Interviewer: The target is a tail assembly chaperone from unclassified Caudoviricetes.

Target sequence: MSATETTEVQAQAPEILSREDALAKIFSAKPEHQDTVLFGVAVQLRNPTLEEVLDAQAQEDKKRAAVDMLIRYVFLPNGEKLFGEEHVESLLGLPFGKDLQDIQKAIMKLSGIEVKGDDKSQAEADPA

Starting minibinder: SEEEENSMALFLLFQFFTFARAGSPAADEAYREALSEMRRYRSPEVRSYRRLLERLYREYRRRR

Designer: Every structure and outcome here is a computed prediction, and nothing is measured.

Interviewer: Binder Leu13 rests against target Met108. What is the expected effect of Leu13 to Phe?

Designer: It is expected to diminish binding, so the starting design remains our reference, the best so far. The ring keeps Met108 and adds target Ile113, while contacts shift elsewhere. These changes don't readily explain the decline.

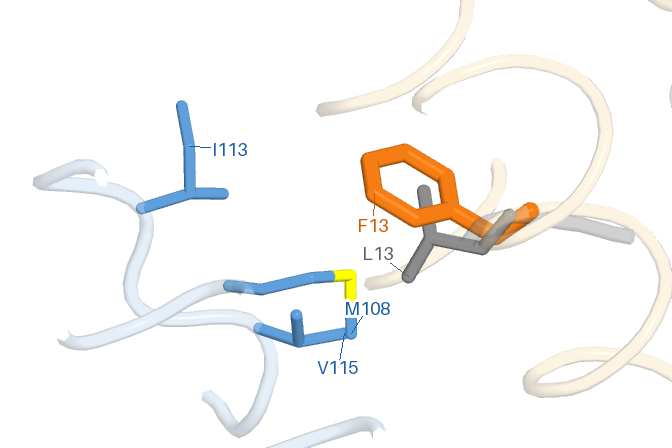
Binder Leu13 to Phe, with the old side chain gray, the new one orange, and target Met108, Ile113 and Val115 blue. Dashes in these pictures mark polar contacts in a single prediction; the text goes by what most predictions agree on, which may be fewer bonds.

Interviewer: Leu52, in the binder's third helix, touches target Ile113 and Val115. Is binding lost with Leu52 to Met?

Designer: Predicted binding declines. Methionine keeps only Ile113, suggesting that branched leucine fits this hydrophobic stretch of loop better than a flexible chain.

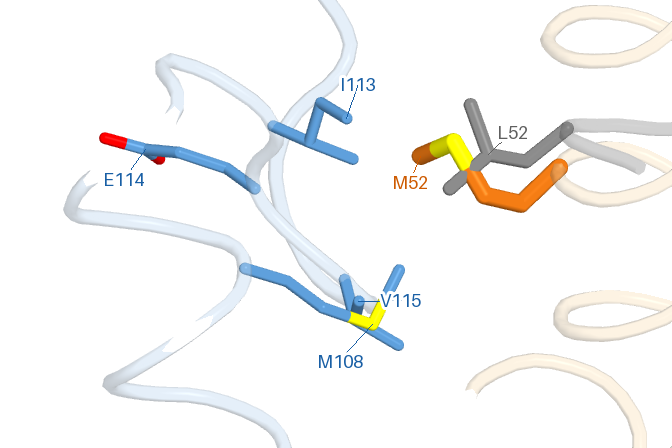
Binder Leu52 to Met, near target Ile113 and Val115.

Interviewer: Phe14, in the binder's first helix, sits among target Met69, Gln104, Ile107 and Met108. Does Phe14 to Ser preserve binding?

Designer: No, predicted binding is greatly reduced, and no reliable bound arrangement emerges. Small, polar serine probably leaves this largely hydrophobic site unfilled.

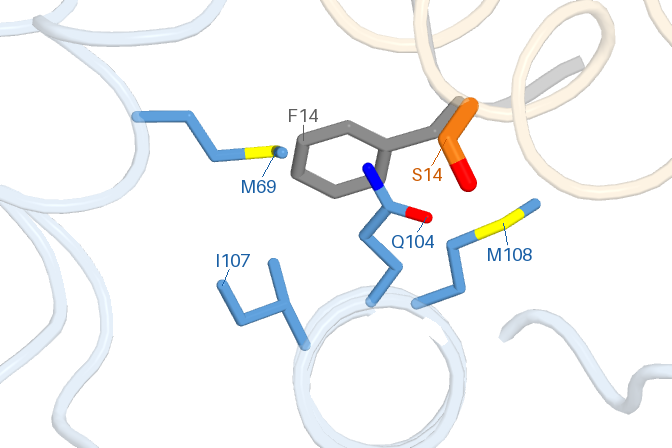
Binder Phe14 to Ser, with target Met69, Gln104, Ile107 and Met108.

Interviewer: One turn earlier, binder Leu10 meets target Gln101 and Lys105. Can the Leu10 to Phe design out-bind the reference?

Designer: Yes, it is predicted to, and it becomes the reference. Phenylalanine keeps both neighbours and adds target Gln104, Met108 and Val115. The larger ring likely helps by spanning the target's helix and the loop beyond, though hydrogen bonds also appear elsewhere.

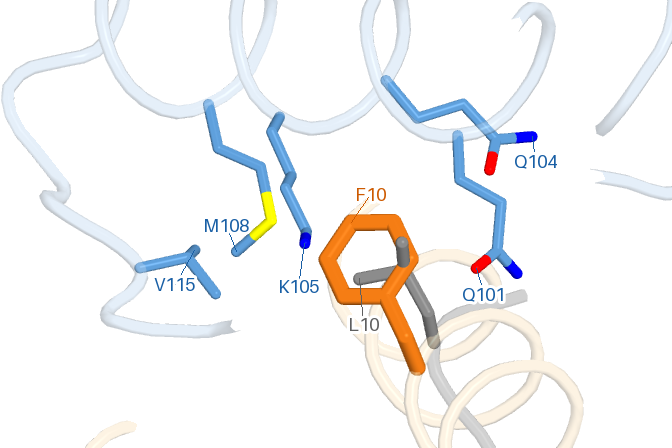
Binder Leu10 to Phe, with target Gln101, Gln104, Lys105, Met108 and Val115.

Interviewer: Ala26, in the binder's second helix, touches target Glu60. Should I prioritize Ala26 to Lys?

Designer: No, computed binding falls. Lysine still touches Glu60 but forms no salt bridge despite the opposite charge. Binder Phe19 loses contact with Glu60, and binder Ser24 loses its hydrogen bond to the backbone of target Gln59, so the longer chain may disturb its neighbours.

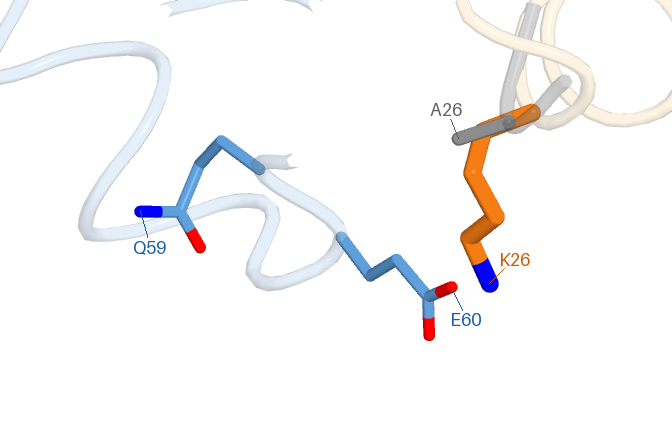
Binder Ala26 to Lys, beside target Gln59 and Glu60.

Interviewer: Leu56, in the binder's third helix, leans on target Ile113. What should I expect from Leu56 to Val?

Designer: Much weaker predicted binding. Valine only grazes Ile113, and the backbone hydrogen bond between binder Ser7 and target Gln101 disappears. Hydrophobicity seems insufficient without leucine's reach.

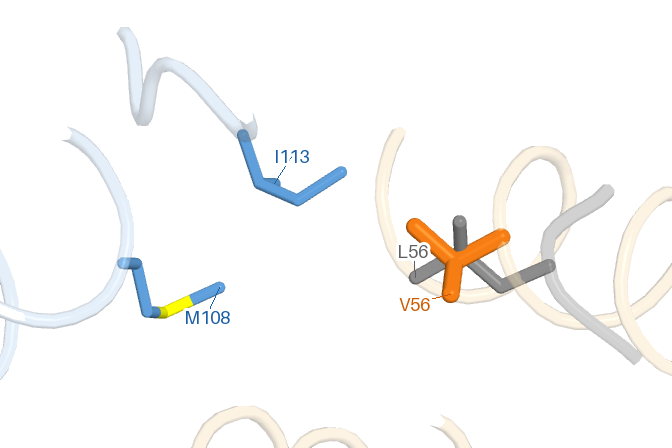
Binder Leu56 to Val, near target Met108 and Ile113.

Interviewer: Glu33, in the binder's second helix, forms a salt bridge with target Lys62. Does Glu33 to Gln cost any binding?

Designer: No, predicted binding is about the same, and the reference keeps glutamate. Glutamine hydrogen-bonds to Lys62, so a neutral polar partner apparently suffices.

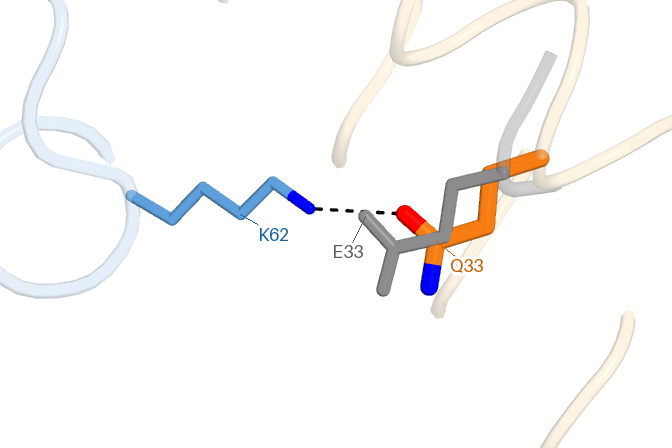
Binder Glu33 to Gln, with target Lys62.

Interviewer: Binder Phe10 spans target Gln101, Gln104, Lys105, Met108 and Val115. Is binding preserved with Phe10 to Asp?

Designer: No, it drops sharply in the prediction, leaving no dependable structure of the complex. Even with Lys105 nearby, a short, charged side chain probably cannot replace the ring's nonpolar surface.

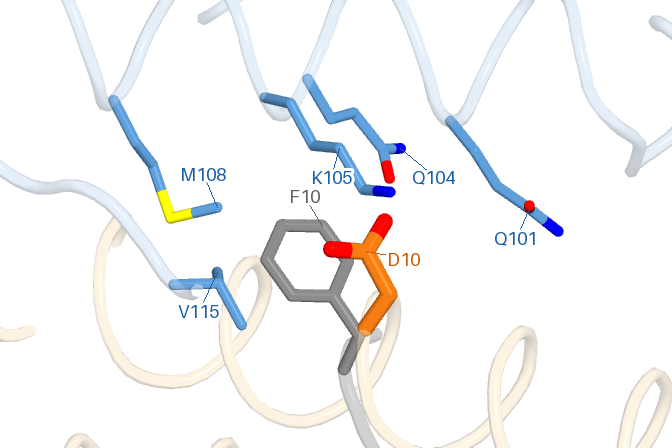
Binder Phe10 to Asp, with target Gln101, Gln104, Lys105, Met108 and Val115.

Interviewer: Early in the binder's first helix, Ser7 has that backbone hydrogen bond with target Gln101. Can Ser7 to Ala beat the reference?

Designer: No, it is predicted to fall short. Alanine touches target Phe96, but the hydrogen bond goes. Serine may favor a local geometry that allows it.

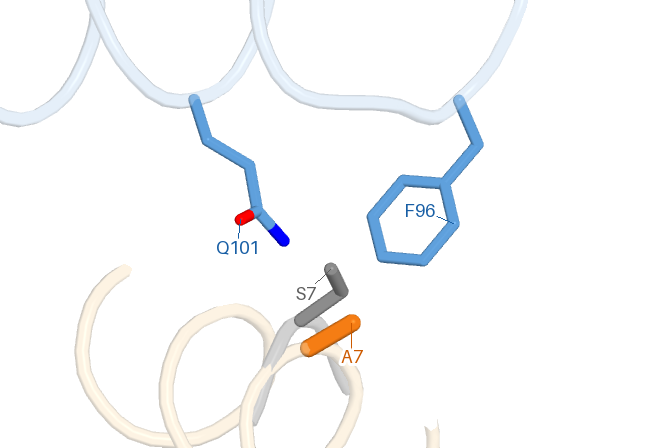
Binder Ser7 to Ala, near target Phe96 and Gln101.

Interviewer: In the reference, binder Phe14 contacts target Met69, Gln104 and Met108. Is Phe14 to Ile worth prioritizing?

Designer: No, computed binding falls steeply, and the binder's placement becomes uncertain. Isoleucine is hydrophobic yet shares serine's fate, suggesting that the ring's size and flat shape matter.

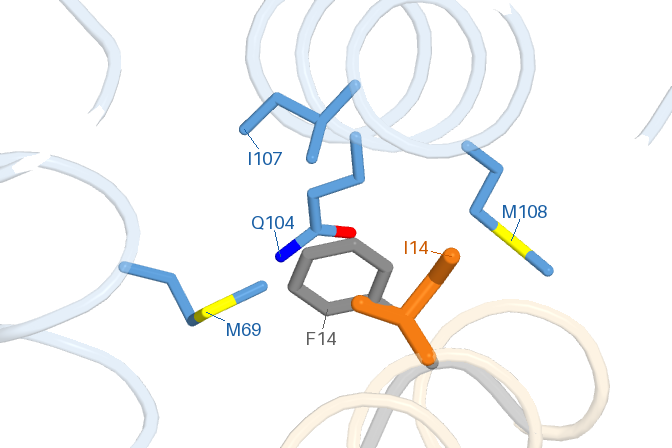
Binder Phe14 to Ile, overlaid on the earlier design's pose, with target Met69, Gln104, Ile107 and Met108.

Interviewer: Ala22, near the end of the binder's first helix, touches target Ala56. What is the expected effect of Ala22 to Phe?

Designer: It is expected to enhance binding greatly, and joins Phe10 in the new reference. The ring keeps Ala56 and reaches target Pro48, Val53, Met69 and Tyr73, apparently filling a hydrophobic pocket that alanine leaves open.

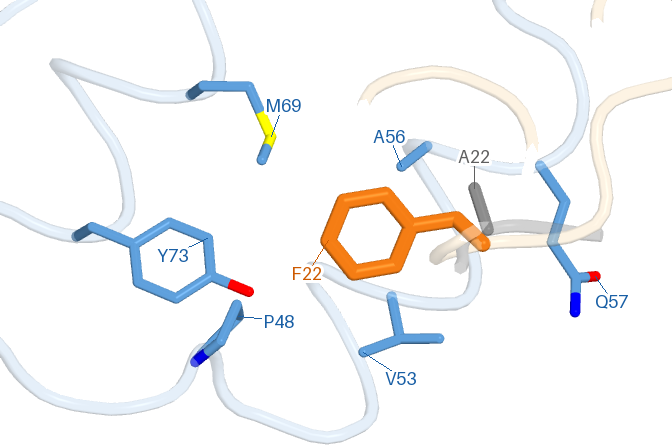
Binder Ala22 to Phe, with target Pro48, Val53, Ala56, Met69 and Tyr73.

Interviewer: On the same helix, binder Phe17 lies against target Met69, Met108, Ser111 and Ile113. Is binding lost with Phe17 to Arg?

Designer: Predicted binding declines severely, with no trustworthy bound structure. Burying a charge among these mostly nonpolar residues is probably costly, as is losing the ring.

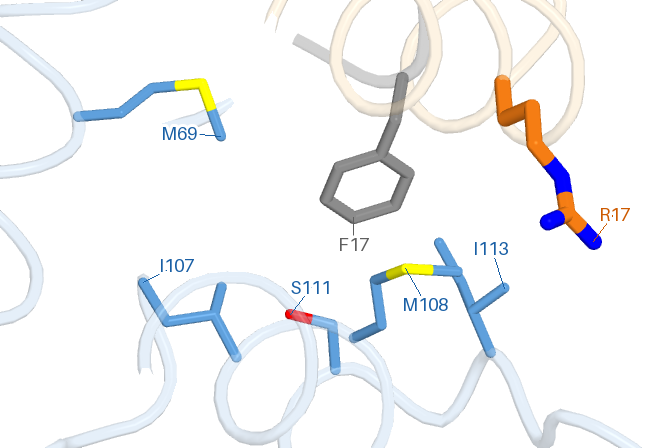
Binder Phe17 to Arg, with target Met69, Met108, Ser111 and Ile113.

Interviewer: Nearby, binder Phe19 touches target Gln59, Glu60, Lys62 and Ala65. Does binding hold up with Phe19 to Tyr?

Designer: No, modelled binding is reduced. Tyrosine merely brushes Gln59, Lys62 and Ala65. Binder Arg21 gains a hydrogen bond to target Asn47, but binder Ser24 loses its bond to Gln59. The added hydroxyl may prevent the ring from settling closely.

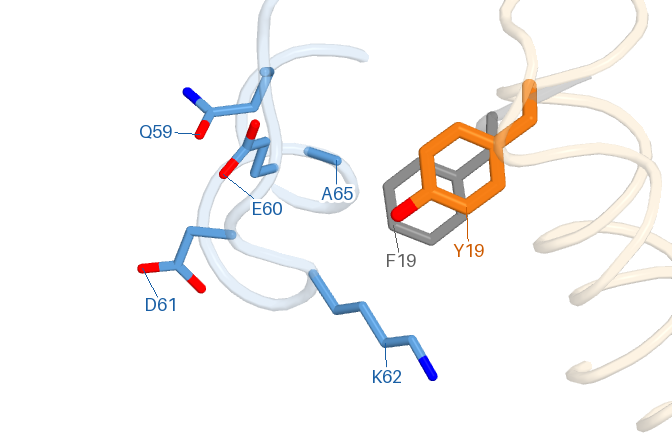
Binder Phe19 to Tyr, with target Gln59, Glu60, Lys62 and Ala65.

Interviewer: Arg21, in the binder's first helix, hydrogen-bonds to target Tyr73 and Ser111. Can the Arg21 to Glu design out-bind the reference?

Designer: No, the prediction is roughly a tie, so arginine stays. Glutamate loses those bonds and only skims target Ser111 and Ile113. The bonds may add little, perhaps because water competes for them.

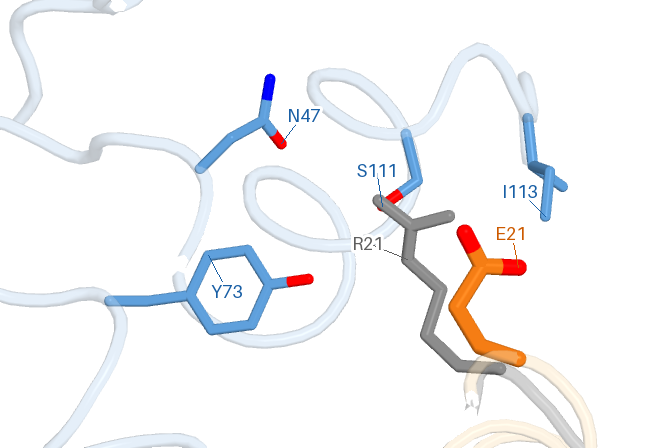
Binder Arg21 to Glu, near target Asn47, Tyr73, Ser111 and Ile113.

Interviewer: Binder Phe10 still touches target Gln101, Gln104, Lys105, Met108 and Val115. Should I prioritize the reverse mutation, Phe10 to Leu?

Designer: No, predicted binding falls a long way. Leucine retains only Gln101 and Lys105, and binder Ser7 loses its backbone hydrogen bond. The ring's reach appears important even with binder Phe22 present.

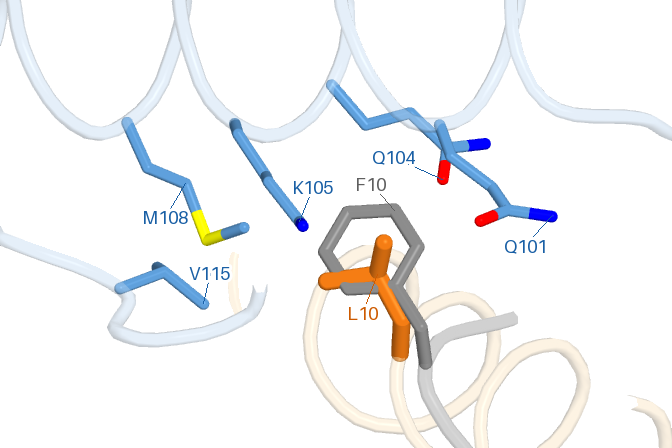
Binder Phe10 to Leu, with target Gln101, Gln104, Lys105, Met108 and Val115.

Interviewer: Back at binder Phe19, against target Gln59, Glu60, Lys62 and Ala65, what should Phe19 to Asn do?

Designer: It is expected to weaken binding greatly, and the binder cannot be placed reliably. A small amide probably cannot supply the ring's packing. Together with tyrosine, this suggests a preference for a large, fully nonpolar side chain.

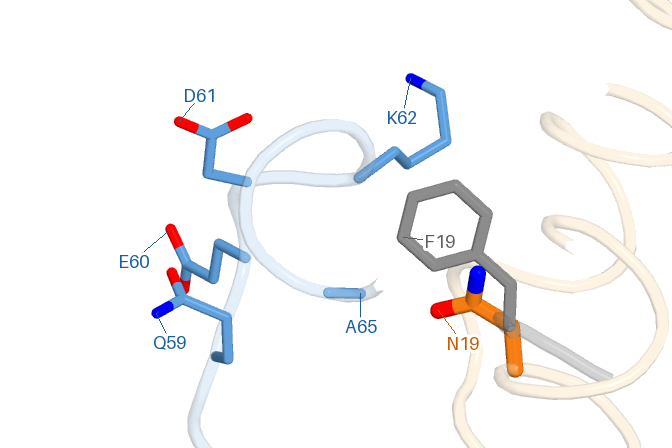
Binder Phe19 to Asn, with target Gln59, Glu60, Lys62 and Ala65.

Interviewer: Ser24, in the loop after the binder's first helix, touches target Gln57 and hydrogen-bonds to the backbone of target Gln59. Is binding lost with Ser24 to Asn?

Designer: No, predicted binding improves, making this the reference. Asparagine hydrogen-bonds to the backbones of target Ala56, Gln57 and Gln59. Its amide can both donate and accept, and the added bonds likely outweigh binder Phe19 and Ala26 losing touch with target Glu60.

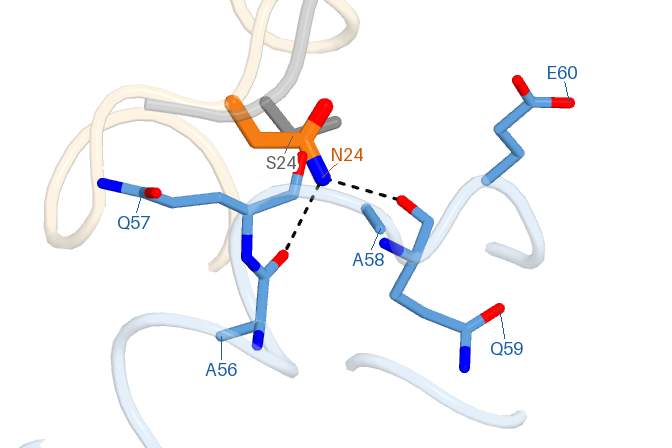
Binder Ser24 to Asn, beside target Ala56, Gln57 and Gln59.

Interviewer: Which design is best overall?

Designer: The one carrying Leu10 to Phe, Ala22 to Phe and Ser24 to Asn. It is predicted to bind far better than the starting design, with a confidently modelled interface.

Final sequence: SEEEENSMAFFLLFQFFTFARFGNPAADEAYREALSEMRRYRSPEVRSYRRLLERLYREYRRRR

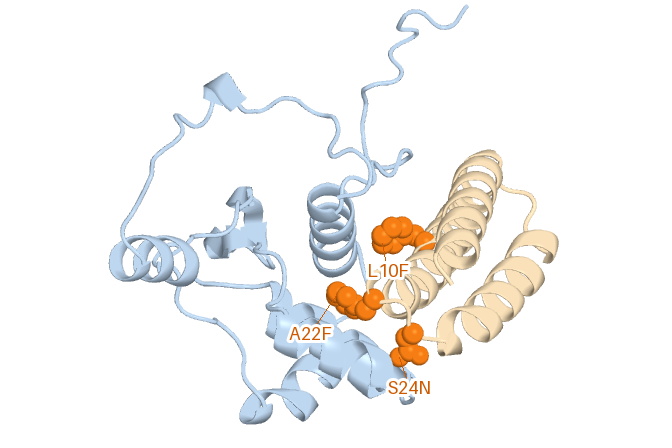
The final complex, with the target pale blue, the binder pale orange and the side chains that differ from the start as orange spheres.

Interviewer: What does this target want from a binder?

Designer: The predictions favor phenylalanines along the binder's first helix. Phe10, Phe14 and Phe17 cover the surface around target Met108, Phe22 fills the site around target Val53, Met69 and Tyr73, and Phe19 rests on target Lys62 and Ala65. From the binder's third helix, Leu52 and Leu56 suit the loop around target Ile113.

Around that core, they favor polar binder residues involved in backbone hydrogen bonds, namely Asn24 and Ser7. Charge seems less important at binder positions 21 and 33, which tolerate glutamate and glutamine respectively.

They disfavor replacing the core rings with smaller or charged side chains, adding a hydroxyl to binder Phe19, shortening binder Leu56 or putting methionine at binder position 52. Nor does bulk help everywhere, as binder Phe13 and Lys26 show. Larger side chains are favored where they reach several new target residues or add hydrogen bonds to the target's backbone.